The target is a 3-keto-disaccharide hydrolase domain-containing protein from Verrucomicrobiota.

Target sequence: MLRTALRRSQKRQGLRHSKTLSRLLLALGLATISTQAAEPLYQNDFEKTEIGEVPDDFLVLDGGFEVKAEGGKKFLELPGAPLDSFGFMFGPSARHGNEISARMFGTKKGRRYPVFGLALNGVNGFRLQVAPAKRSIELLKGKDIVTKTTFRWGGGSWLRLSLDVQQTGDAEWTISGRVWEDGKKAPSKPTLTHKETKEPRNGKPSIWGSPYSGTPIRYDDIVVKKLAK

Starting nanobody, numbered sequentially along the chain: QVQLVESGGGLVQAGGSLRLSCAASGISPRFNIMAWYRQDPGKQRALVARIVTGEPPEYDDSVKGRFTISRDNAKNTVHLQMNSLKPEDTAVYYCNAEKAFTTVDYWGQGTQVTVSS

In silico complex, binder last:
Amino acid sequence: MLRTALRRSQKRQGLRHSKTLSRLLLALGLATISTQAAEPLYQNDFEKTEIGEVPDDFLVLDGGFEVKAEGGKKFLELPGAPLDSFGFMFGPSARHGNEISARMFGTKKGRRYPVFGLALNGVNGFRLQVAPAKRSIELLKGKDIVTKTTFRWGGGSWLRLSLDVQQTGDAEWTISGRVWEDGKKAPSKPTLTHKETKEPRNGKPSIWGSPYSGTPIRYDDIVVKKLAK
Amino acid sequence: QVQLVESGGGLVQAGGSLRLSCAASGISPRFNIMAWYRQDPGKQRALVARIVTGEPPEYDDSVKGRFTISRDNAKNTVHLQMNSLKPEDTAVYYCNAEKAFTTVDYWGQGTQVTVSS
């Protein structure tokens, strides 16, 4: 079956009938105008990486990450041992104007939970993390928690995380984090926000996890996109 | 217990050069982020240069083109080559190291750099 090679094209699947472009305003003699969605700056659904490997465009700082599959869907997994913090960098550097998002899956074992998250502005830049054992979602600047909120999660499900950094004034940058259940719409309001008065450093996005014994973490559908003003 | 040890400070005439070095003593983790800070009397430590695994070095504007940070990952060491030194570069310089994705960092004791006019 050759469907895989055809899926790399943008859009335009088998539309016919009045959904096609010619429908709009032909009676007026106007040319059909089509618009295209902006391409993401980076995306990875792990489907092109062989099982047991990591994408070759990752800089893995530490951790035994490898692609696995379940139910015909590939994802990246971080094993539930050893107990340390592990992560990787990818994609383009930026100071602001971008959003990173991904799906993350964690389990619990007894009272043990993993910690996981994503970041912008380089390693130990601005980080959004889910810390289920602490019942919190936390936004960090480097090593410091700058804001947090209560979050209850029982493990064994996919969450979506997003983090963005936008200039919101002449000397103001706003960092916004969101965490929600996969399959639901993103919250319209950020779960967490933090403001800075100095321009953020240039740096790459990253994703990371801190497993606890027996709590592997899975990652999927990584996207980095430029936000509209 | 990890300790960072700075060396290479001292007294130098304006326009001269110094090379600061920083190494971990004891058994240490592999650091992903290493940096040099300076401290002026009565002020907080200020970043001078930072090097992060996989990223280009970052410099304070006042030292760009004059200072170069470099590291030897095999030895967990970091260096600051300080060229074209000015009297305003006089300060205590501190080494700092972090493991990525944690909240733990380590500091050295500091080394004095004095630039005479």
């Amino acid at each position: 079956m050759l469907r895989t090679a055809l899926r790399r094209s943008q859009k335009r699947q088998g539309l016919r009938h009045s959904k096609t472009l010619s429908r709009l305003l032909l009676a007026l003699g106007l040319a059909t105008i089509s618009t295209q969605a902006a391409e993401p700056l980076y995306q990875n659904d792990f489907e092109k990486t062989e099982i047991g490997e990591v994408p070759d465009d990752f800089l893995v700082l530490d951790g035994g990450f490898e692609v696995k599959a379940e139910g015909g869907k590939k994802f990246l997994e971080l094993p539930g041992a050893p107990l340390d913090s592990f992560g990787f960098m990818f994609g383009p550097s930026a100071r602001h104007g971008n959003e990173i998002s991904a799906r993350m899956f964690g389990t619990k074992k007894g009272r043990r939970y993993p910690v996981f998250g994503l970041a912008l502005n380089g390693v130990n830049g601005f980080r959004l993390q889910v810390a289920p054992a602490k019942r919190s979602i936390e936004l960090l600047k480097g090593k410091d928690i700058v804001t947090k909120t209560t979050f209850r999660w029982g493990g064994g499900s996919w969450l979506r995380l997003s983090l963005d950094v936008q200039q919101t004034g002449d000397a103001e940058w706003t960092i916004s984090g969101r965490v929600w259940e996969d399959g639901k719409k993103a919250p319209s309001k950020p779960t967490l926000t933090h403001k800075e008065t100095k321009e953020p450093r240039n740096g790459k996005p990253s994703i990371w996890g801190s497993p606890y014994s027996g709590t592997p973490i899975r990652y999927d559908d990584i996207v980095v996109k430029k936000l509209a003003k | 217990q990890v300790q960072l040890v700075e060396s290479g400070g001292g007294l130098v005439q304006a326009g001269g050069s110094l090379r600061l070095s920083c190494a971990a003593s004891g058994i240490s983790p592999r650091f992903n982020i290493m940096a040099w800070y300076r401290q002026d009397p009565g002020k907080q430590r200020a970043l001078v240069a930072r090097i992060v695994t996989g990223e280009p070095p970052e410099y304070d504007d006042s030292v760009k083109g004059r200072f170069t940070i470099s590291r030897d990952n095999a030895k967990n060491t970091v260096h600051l080559q300080m060229n074209s030194l000015k009297p305003e570069d006089t300060a205590v310089y501190y080494c700092n190291a972090e493991k990525a994705f944690t909240t733990v960092d380590y500091w050295g004791q500091g080394t004095q750099v004095t630039v005479s006019s």

Every structure here, and every verdict on whether a mutation helps or hurts binding, is computed rather than measured.

What does Ile33→His + Arg50→Asn + Glu58→Gln + Phe101→Leu do to the starting nanobody? Predicted binding is far weaker, and the mutant finds no reliable pose. In the parent, Phe101 of CDR3 nestles among the target's Leu61, Phe86, Gly87, Val123 and Trp208. Ile33 rests on the target's Val123 and Asn124, and Glu58 forms a salt bridge with its Arg201. Leucine may fill the aromatic site poorly, but several contacts are disturbed at once. The starting design remains the parent.

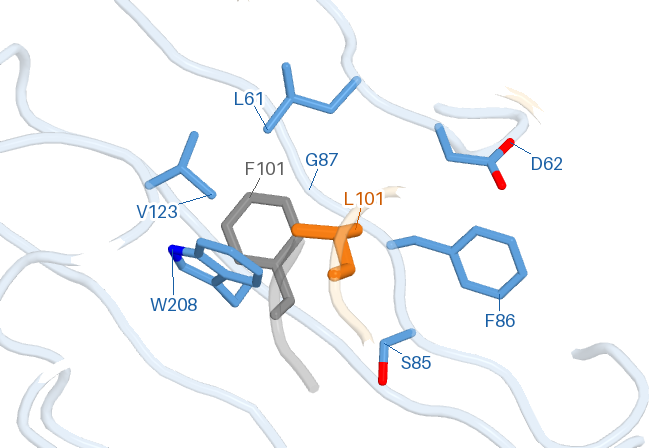
Phe101→Leu near the target's Leu61, Phe86, Val123 and Trp208, with the old side chain in gray, the new one in orange and target residues in blue. Each close-up shows one of several predicted models, with close polar atoms joined by dashes; a bond that most other predictions lack is treated as absent in the text.

How does Phe31→Pro + Val52→Leu + Phe101→Trp + Thr102→Ser fare? The modelled interface improves. Trp101 keeps the phenylalanine's packing partners, extends to the target's Phe88 and Ser206, and hydrogen-bonds to Ser206 and the backbone of Val123. The larger ring, with its NH donor, plausibly suits a site that mixes hydrophobic surfaces with polar groups, though it is not tested alone. Leu52 and Ser102 keep their predecessors' contacts, and position 31 makes no lasting contact before or after. This mutant becomes the parent.

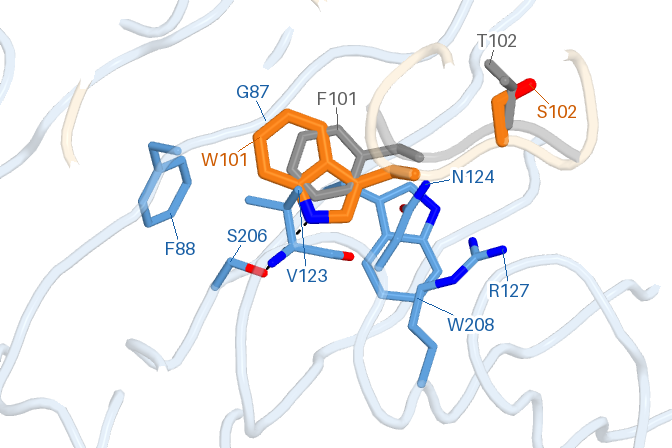
Phe101→Trp + Thr102→Ser with the target's Phe88, Val123, Arg127, Ser206 and Trp208.

What happens with Pro29→Ile + Trp101→Phe + Thr103→Asp? Predicted binding is about the same. Phe101 gives up the target's Phe88 and the indole's hydrogen bonds, and Asp103 only grazes the target's Lys143, where threonine packed. Ile29 makes no steady contact, but its CDR1 neighbor Arg30 gains hydrogen bonds to the target backbone at Val60 and Leu61, which may offset the losses. The parent stays.

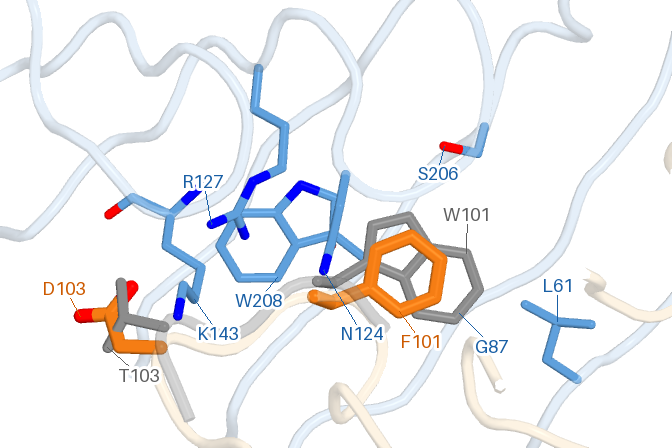
Trp101→Phe + Thr103→Asp with the target's Leu61, Arg127, Lys143 and Trp208.

Where does Arg30→Lys + Ser102→Asp land? It ranks worse than the parent. Lys30 loses arginine's faint contact with the target's Leu61. Ser102 made a backbone hydrogen bond to the target's Arg127, whereas Asp102 lacks that bond and puts a negative charge beside the target's Asp84. Repulsion between the two acids is a likely contributor.

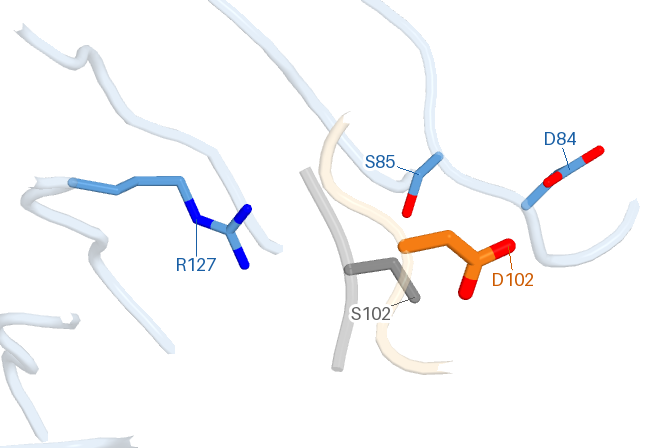
Ser102→Asp beside the target's Asp84, Ser85 and Arg127.

How about Glu58→Asp + Trp101→Leu + Thr103→Gln? The modelled interaction gets much weaker, leaving no dependable pose. A shorter acid at 58 may struggle to reach the target's Arg201, and Gln103 replaces a residue that packed on the target's Lys143. Leucine at 101 again accompanies a collapse, which suggests that hydrophobicity cannot stand in for a broad, flat ring.

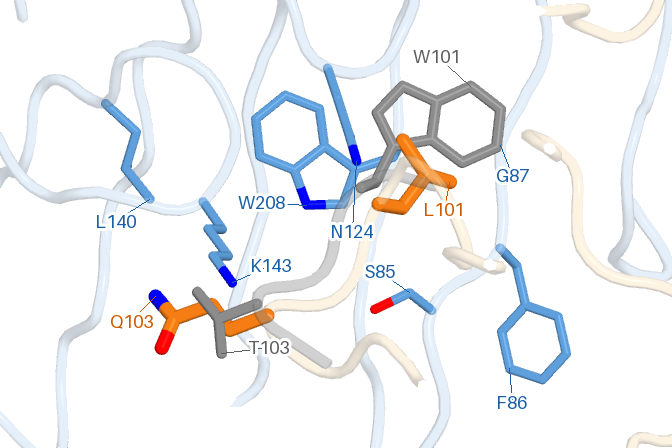
Trp101→Leu + Thr103→Gln laid onto the parent's pose, near the target's Phe86, Lys143 and Trp208.

What comes of Arg30→Thr + Ala100→Leu + Ser102→Asn? This mutant ranks far worse and has no trustworthy docked position. The parent's Ala100 lies against the target's Val123, and its Ser102 binds the target's Arg127 through the backbone. Enlarging both neighbors of Trp101 could keep the ring from seating, although the loss of Arg30 cannot be separated from that.

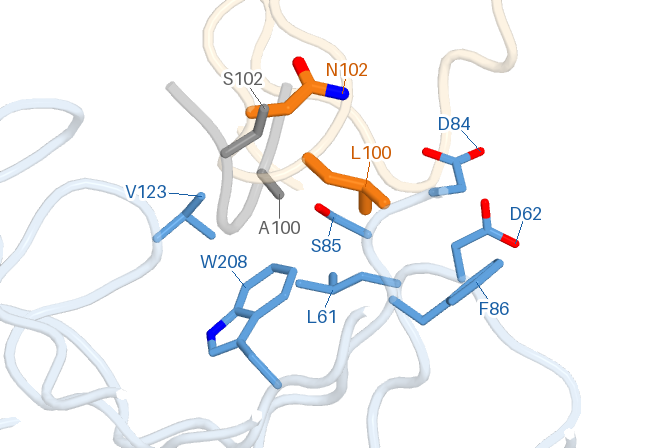
Ala100→Leu + Ser102→Asn near the target's Leu61, Asp84, Val123 and Trp208.

What is the effect of Arg50→Ser + Leu52→Lys + Gly54→Ala + Ser102→Thr? The modelled interface deteriorates sharply, and the placement becomes uncertain. Removing Arg50 from beside the target's Arg201 should ease repulsion. However, Lys52 brings a charge to where leucine packed on the target's Val123, making it a reasonable suspect. Ala54 adds bulk where CDR2 skims the target's Leu59, Met89 and Lys204, while Thr102 simply restores the starting residue.

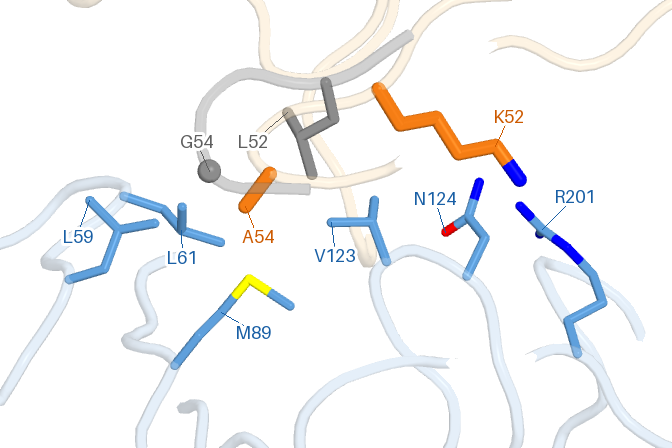
Leu52→Lys + Gly54→Ala near the target's Leu59, Met89, Val123 and Arg201.

What does Arg30→Met + Lys99→Asn + Ser102→Asp + Thr103→Gln bring? Predicted binding is much weaker, with no settled pose to inspect. The parent's Lys99 forms a salt bridge with the target's Asp84. This mutant removes that positive charge and installs a negative one nearby at 102, so CDR3 probably fits this acidic patch poorly. The mutations at 30 and 103 may add to the cost.

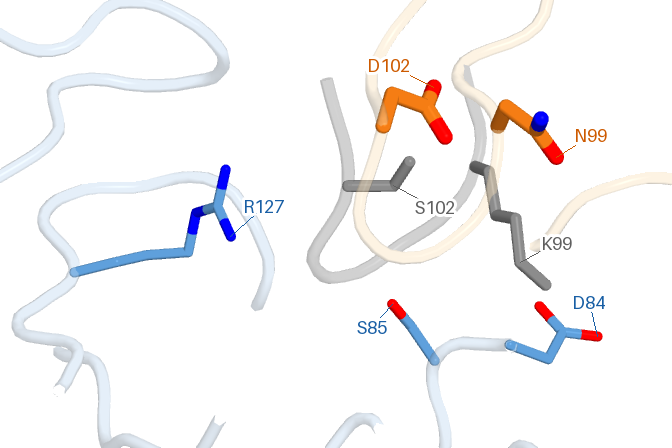
Ser102→Asp + Lys99→Asn laid onto the parent's pose, by the target's Asp84, Ser85 and Arg127.

How does CDR2 respond to Arg50→Leu + Leu52→Ser + Glu55→Lys? The mutant ranks far worse and cannot be placed with confidence. Serine offers little surface to cover the target's Val123. Glu55 lay against the target's Met89, and reversing its charge could be costly in a region that also holds the target's Arg201 and Lys204.

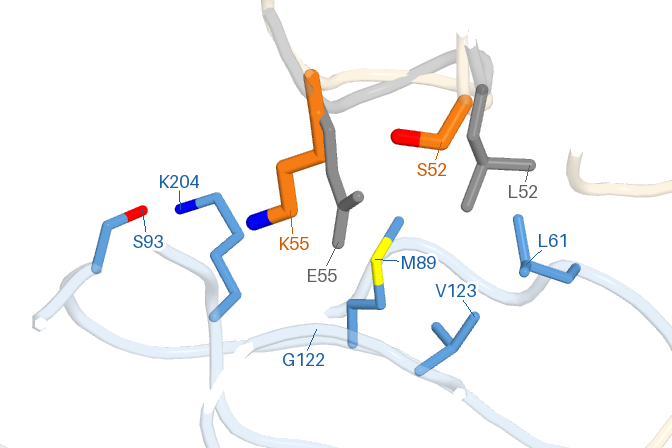
Glu55→Lys + Leu52→Ser laid onto the parent's pose, near the target's Met89, Val123 and Lys204.

And Arg30→Tyr + Leu52→Val + Thr103→Val + Asp105→Gln? The modelled interaction gets weaker. Val52 still touches the target's Val123, but Tyr30 makes no steady contact. Val103 and Gln105 both let go of the target's Lys143, ending the salt bridge that Asp105 supplied. Elsewhere, the binder's Ile33 leaves the target's Val123 and Asn124, and its Glu98 loses a hydrogen bond to Asn124. New contacts in CDR1 and CDR2 apparently do not make up for this.

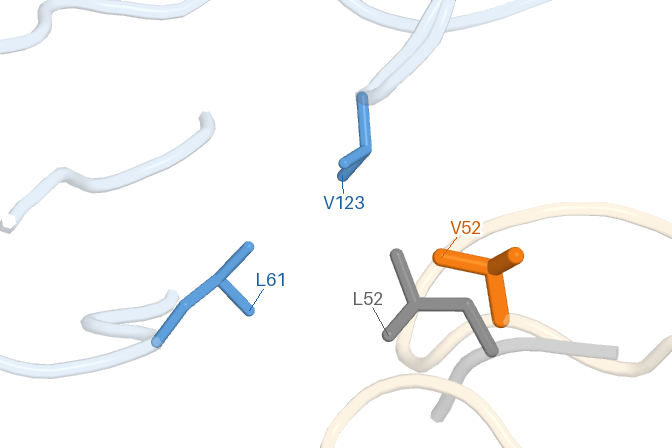
Leu52→Val beside the target's Leu61 and Val123.

What follows from Leu52→Val + Gly54→Ala + Glu55→Asp + Asp105→Leu? Predicted binding is far weaker, despite several new contacts. Val52 stays on the target's Val123, Ala54 packs on its Leu59 and Lys204, and Asp55 trades Met89 for hydrogen bonds to the target backbone. Leu105 abandons the target's Lys143, which pairs with the binder's Glu98 instead. Trp101 slips off the target's Phe88, and Ile33 and Lys99 lose its Asn124. A shifted core may matter more than the gains around it.

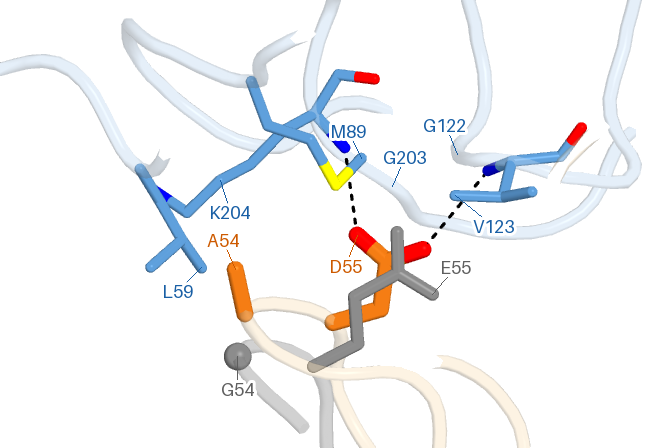
Glu55→Asp + Gly54→Ala with the target's Leu59, Met89, Val123 and Lys204.

What do we get from Arg50→Asp + Gly54→Leu + Thr103→Gly? The modelled interface deteriorates. Asp50 turns a like-charge encounter with the target's Arg201 into a salt bridge, but the binder's Glu58 loses its own bridge to that arginine, so one pairing merely replaces another. Leu54 packs on the target's Leu59, while Gly103 scarcely reaches its Lys143. Glu98 and Lys99 also lose their hydrogen bonds to the target's Asn124, which may tip the balance.

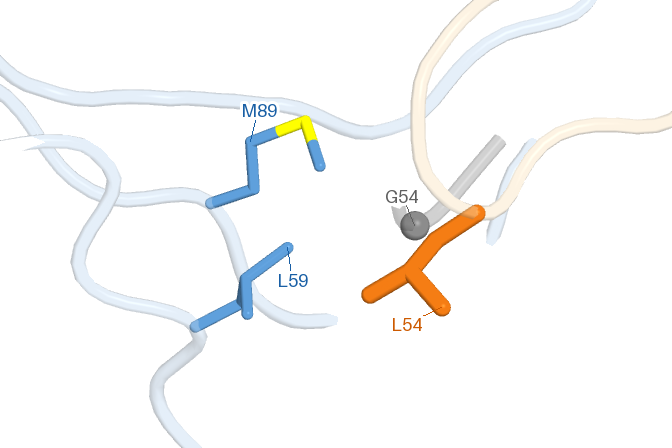
Gly54→Leu next to the target's Leu59 and Met89.

How does the pair Leu52→Ile + Trp101→Phe compare with the parent? It ranks far worse. Ile52 still meets the target's Val123, but Phe101 loses Val123, Phe88 and the hydrogen bonds to Asn124 and Ser206. The binder's Ile33 and Lys99 also detach from Asn124. Phenylalanine was tolerated earlier alongside Leu52 and other mutations, so its fit appears to depend on its surroundings, and the differently branched isoleucine may share the blame.

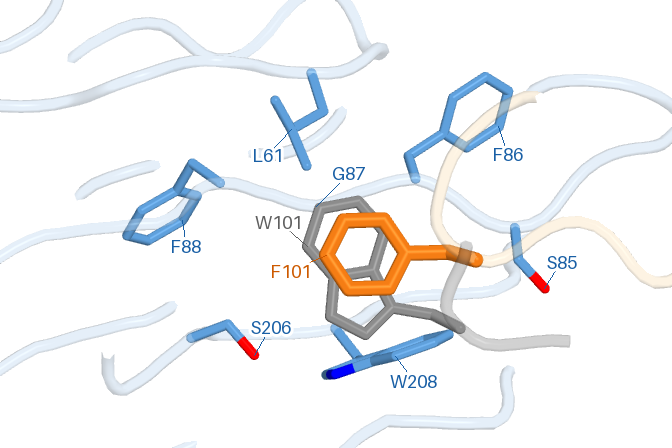
Trp101→Phe among the target's Leu61, Phe86, Phe88, Ser206 and Trp208.

What does Asn32→Tyr + Ala100→Pro + Val104→Lys change? Predicted binding is stronger. Pro100 keeps alanine's contact with the target's Val123 and adds its Leu61, and the rigid ring may also steady CDR3 beside Trp101. Tyr32 and Lys104 make no lasting contacts here. The binder's Lys99 gains a salt bridge to the target's Asp62 and a hydrogen bond to its Ser85 backbone, and Arg30 reaches the target's Val60 backbone, while backbone bonds to Asn124 and Arg127 are lost. No single mutation can claim the gain, and all three pass into the new parent.

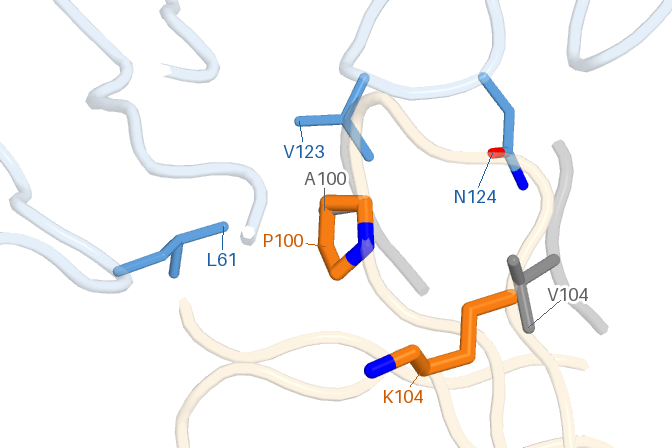
Ala100→Pro + Val104→Lys with the target's Leu61, Val123 and Asn124.

What is the result of Pro29→Val + Asp105→Glu? The modelled interaction gets stronger. Glu105 preserves the salt bridge to the target's Lys143, position 29 stays clear of the target, and the binder's Thr53 gains packing on the target's Leu61. A longer acid might reach the lysine more comfortably, but the contacts do little to explain the improvement. This mutant takes over as the parent.

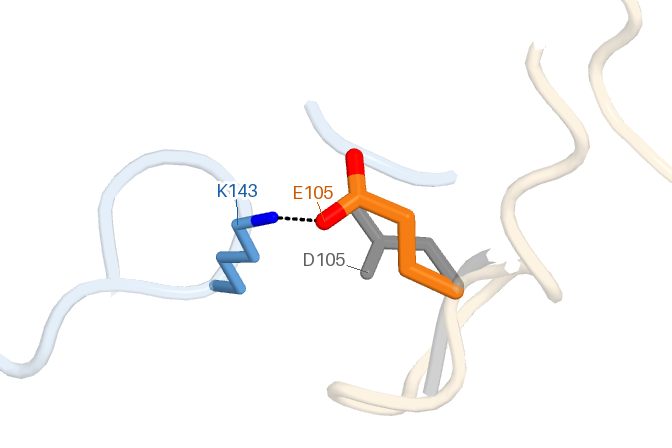
Asp105→Glu beside the target's Lys143.

How does Glu55→Asn + Lys99→His + Trp101→Met + Ser102→Asp turn out? The modelled interface deteriorates badly. Met101 still touches the target's Trp208 but loses most of tryptophan's packing and its hydrogen bonds. His99 forfeits the salt bridges to the target's Asp62 and Asp84, and Asp102 again sits beside Asp84. Asn55 swaps the parent's salt bridge with the target's Arg201 for a hydrogen bond to the Val123 backbone. Both core packing and charge pairing suffer, and the parent is kept.

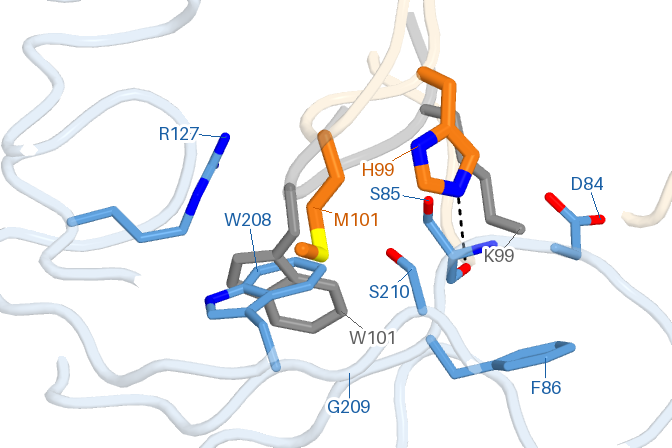
Trp101→Met + Lys99→His near the target's Asp84, Ser85, Arg127 and Trp208.

The best design overall carries Pro29→Val + Phe31→Pro + Asn32→Tyr + Val52→Leu + Ala100→Pro + Phe101→Trp + Thr102→Ser + Val104→Lys + Asp105→Glu. It ranks far better than the start, and its interface is predicted with confidence.

Its sequence: QVQLVESGGGLVQAGGSLRLSCAASGISVRPYIMAWYRQDPGKQRALVARILTGEPPEYDDSVKGRFTISRDNAKNTVHLQMNSLKPEDTAVYYCNAEKPWSTKEYWGQGTQVTVSS

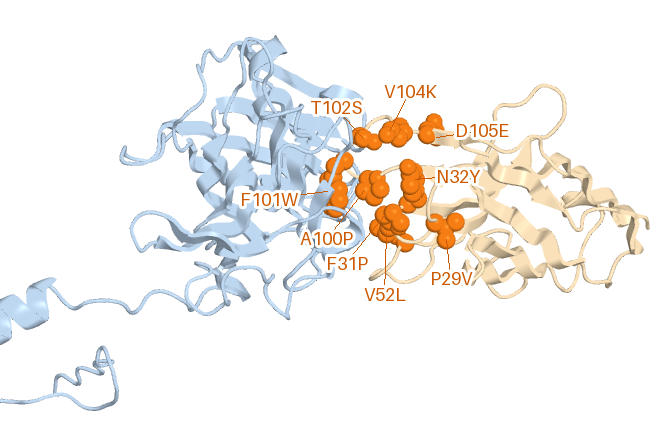
The whole final complex, with the target in pale blue, the binder in pale orange and side chains that differ from the start as orange spheres.

For this target, the predictions favor a large aromatic at binder position 101, preferably tryptophan, packed among the target's Leu61, Phe86, Phe88, Val123 and Trp208 and hydrogen-bonded to its Ser206. Around it they favor the binder's Pro100, Leu52 and Ile33 covering the target's Val123, with Pro100, Leu52 and Thr53 also on Leu61. The binder's Arg30 holds the target backbone at Val60 and Leu61, and its Glu98 holds Asn124.

The favored charges complement the target's. In the best model, Lys99 pairs with the target's Asp62 and Asp84, Lys104 with Asp84, Glu55 and Glu58 with Arg201, and Glu105 with Lys143. Position 102 does best small and neutral.

Since every mutant combines mutations, the warnings are tentative. The predictions argue against leucine or methionine at 101, aspartate at 102, polar residues at 52, replacing Gly54 or Lys99, and removing the acid at 55 or 105. They also suggest that new contacts at the rim seldom pay when the hold on the target's Val123 and Asn124 loosens.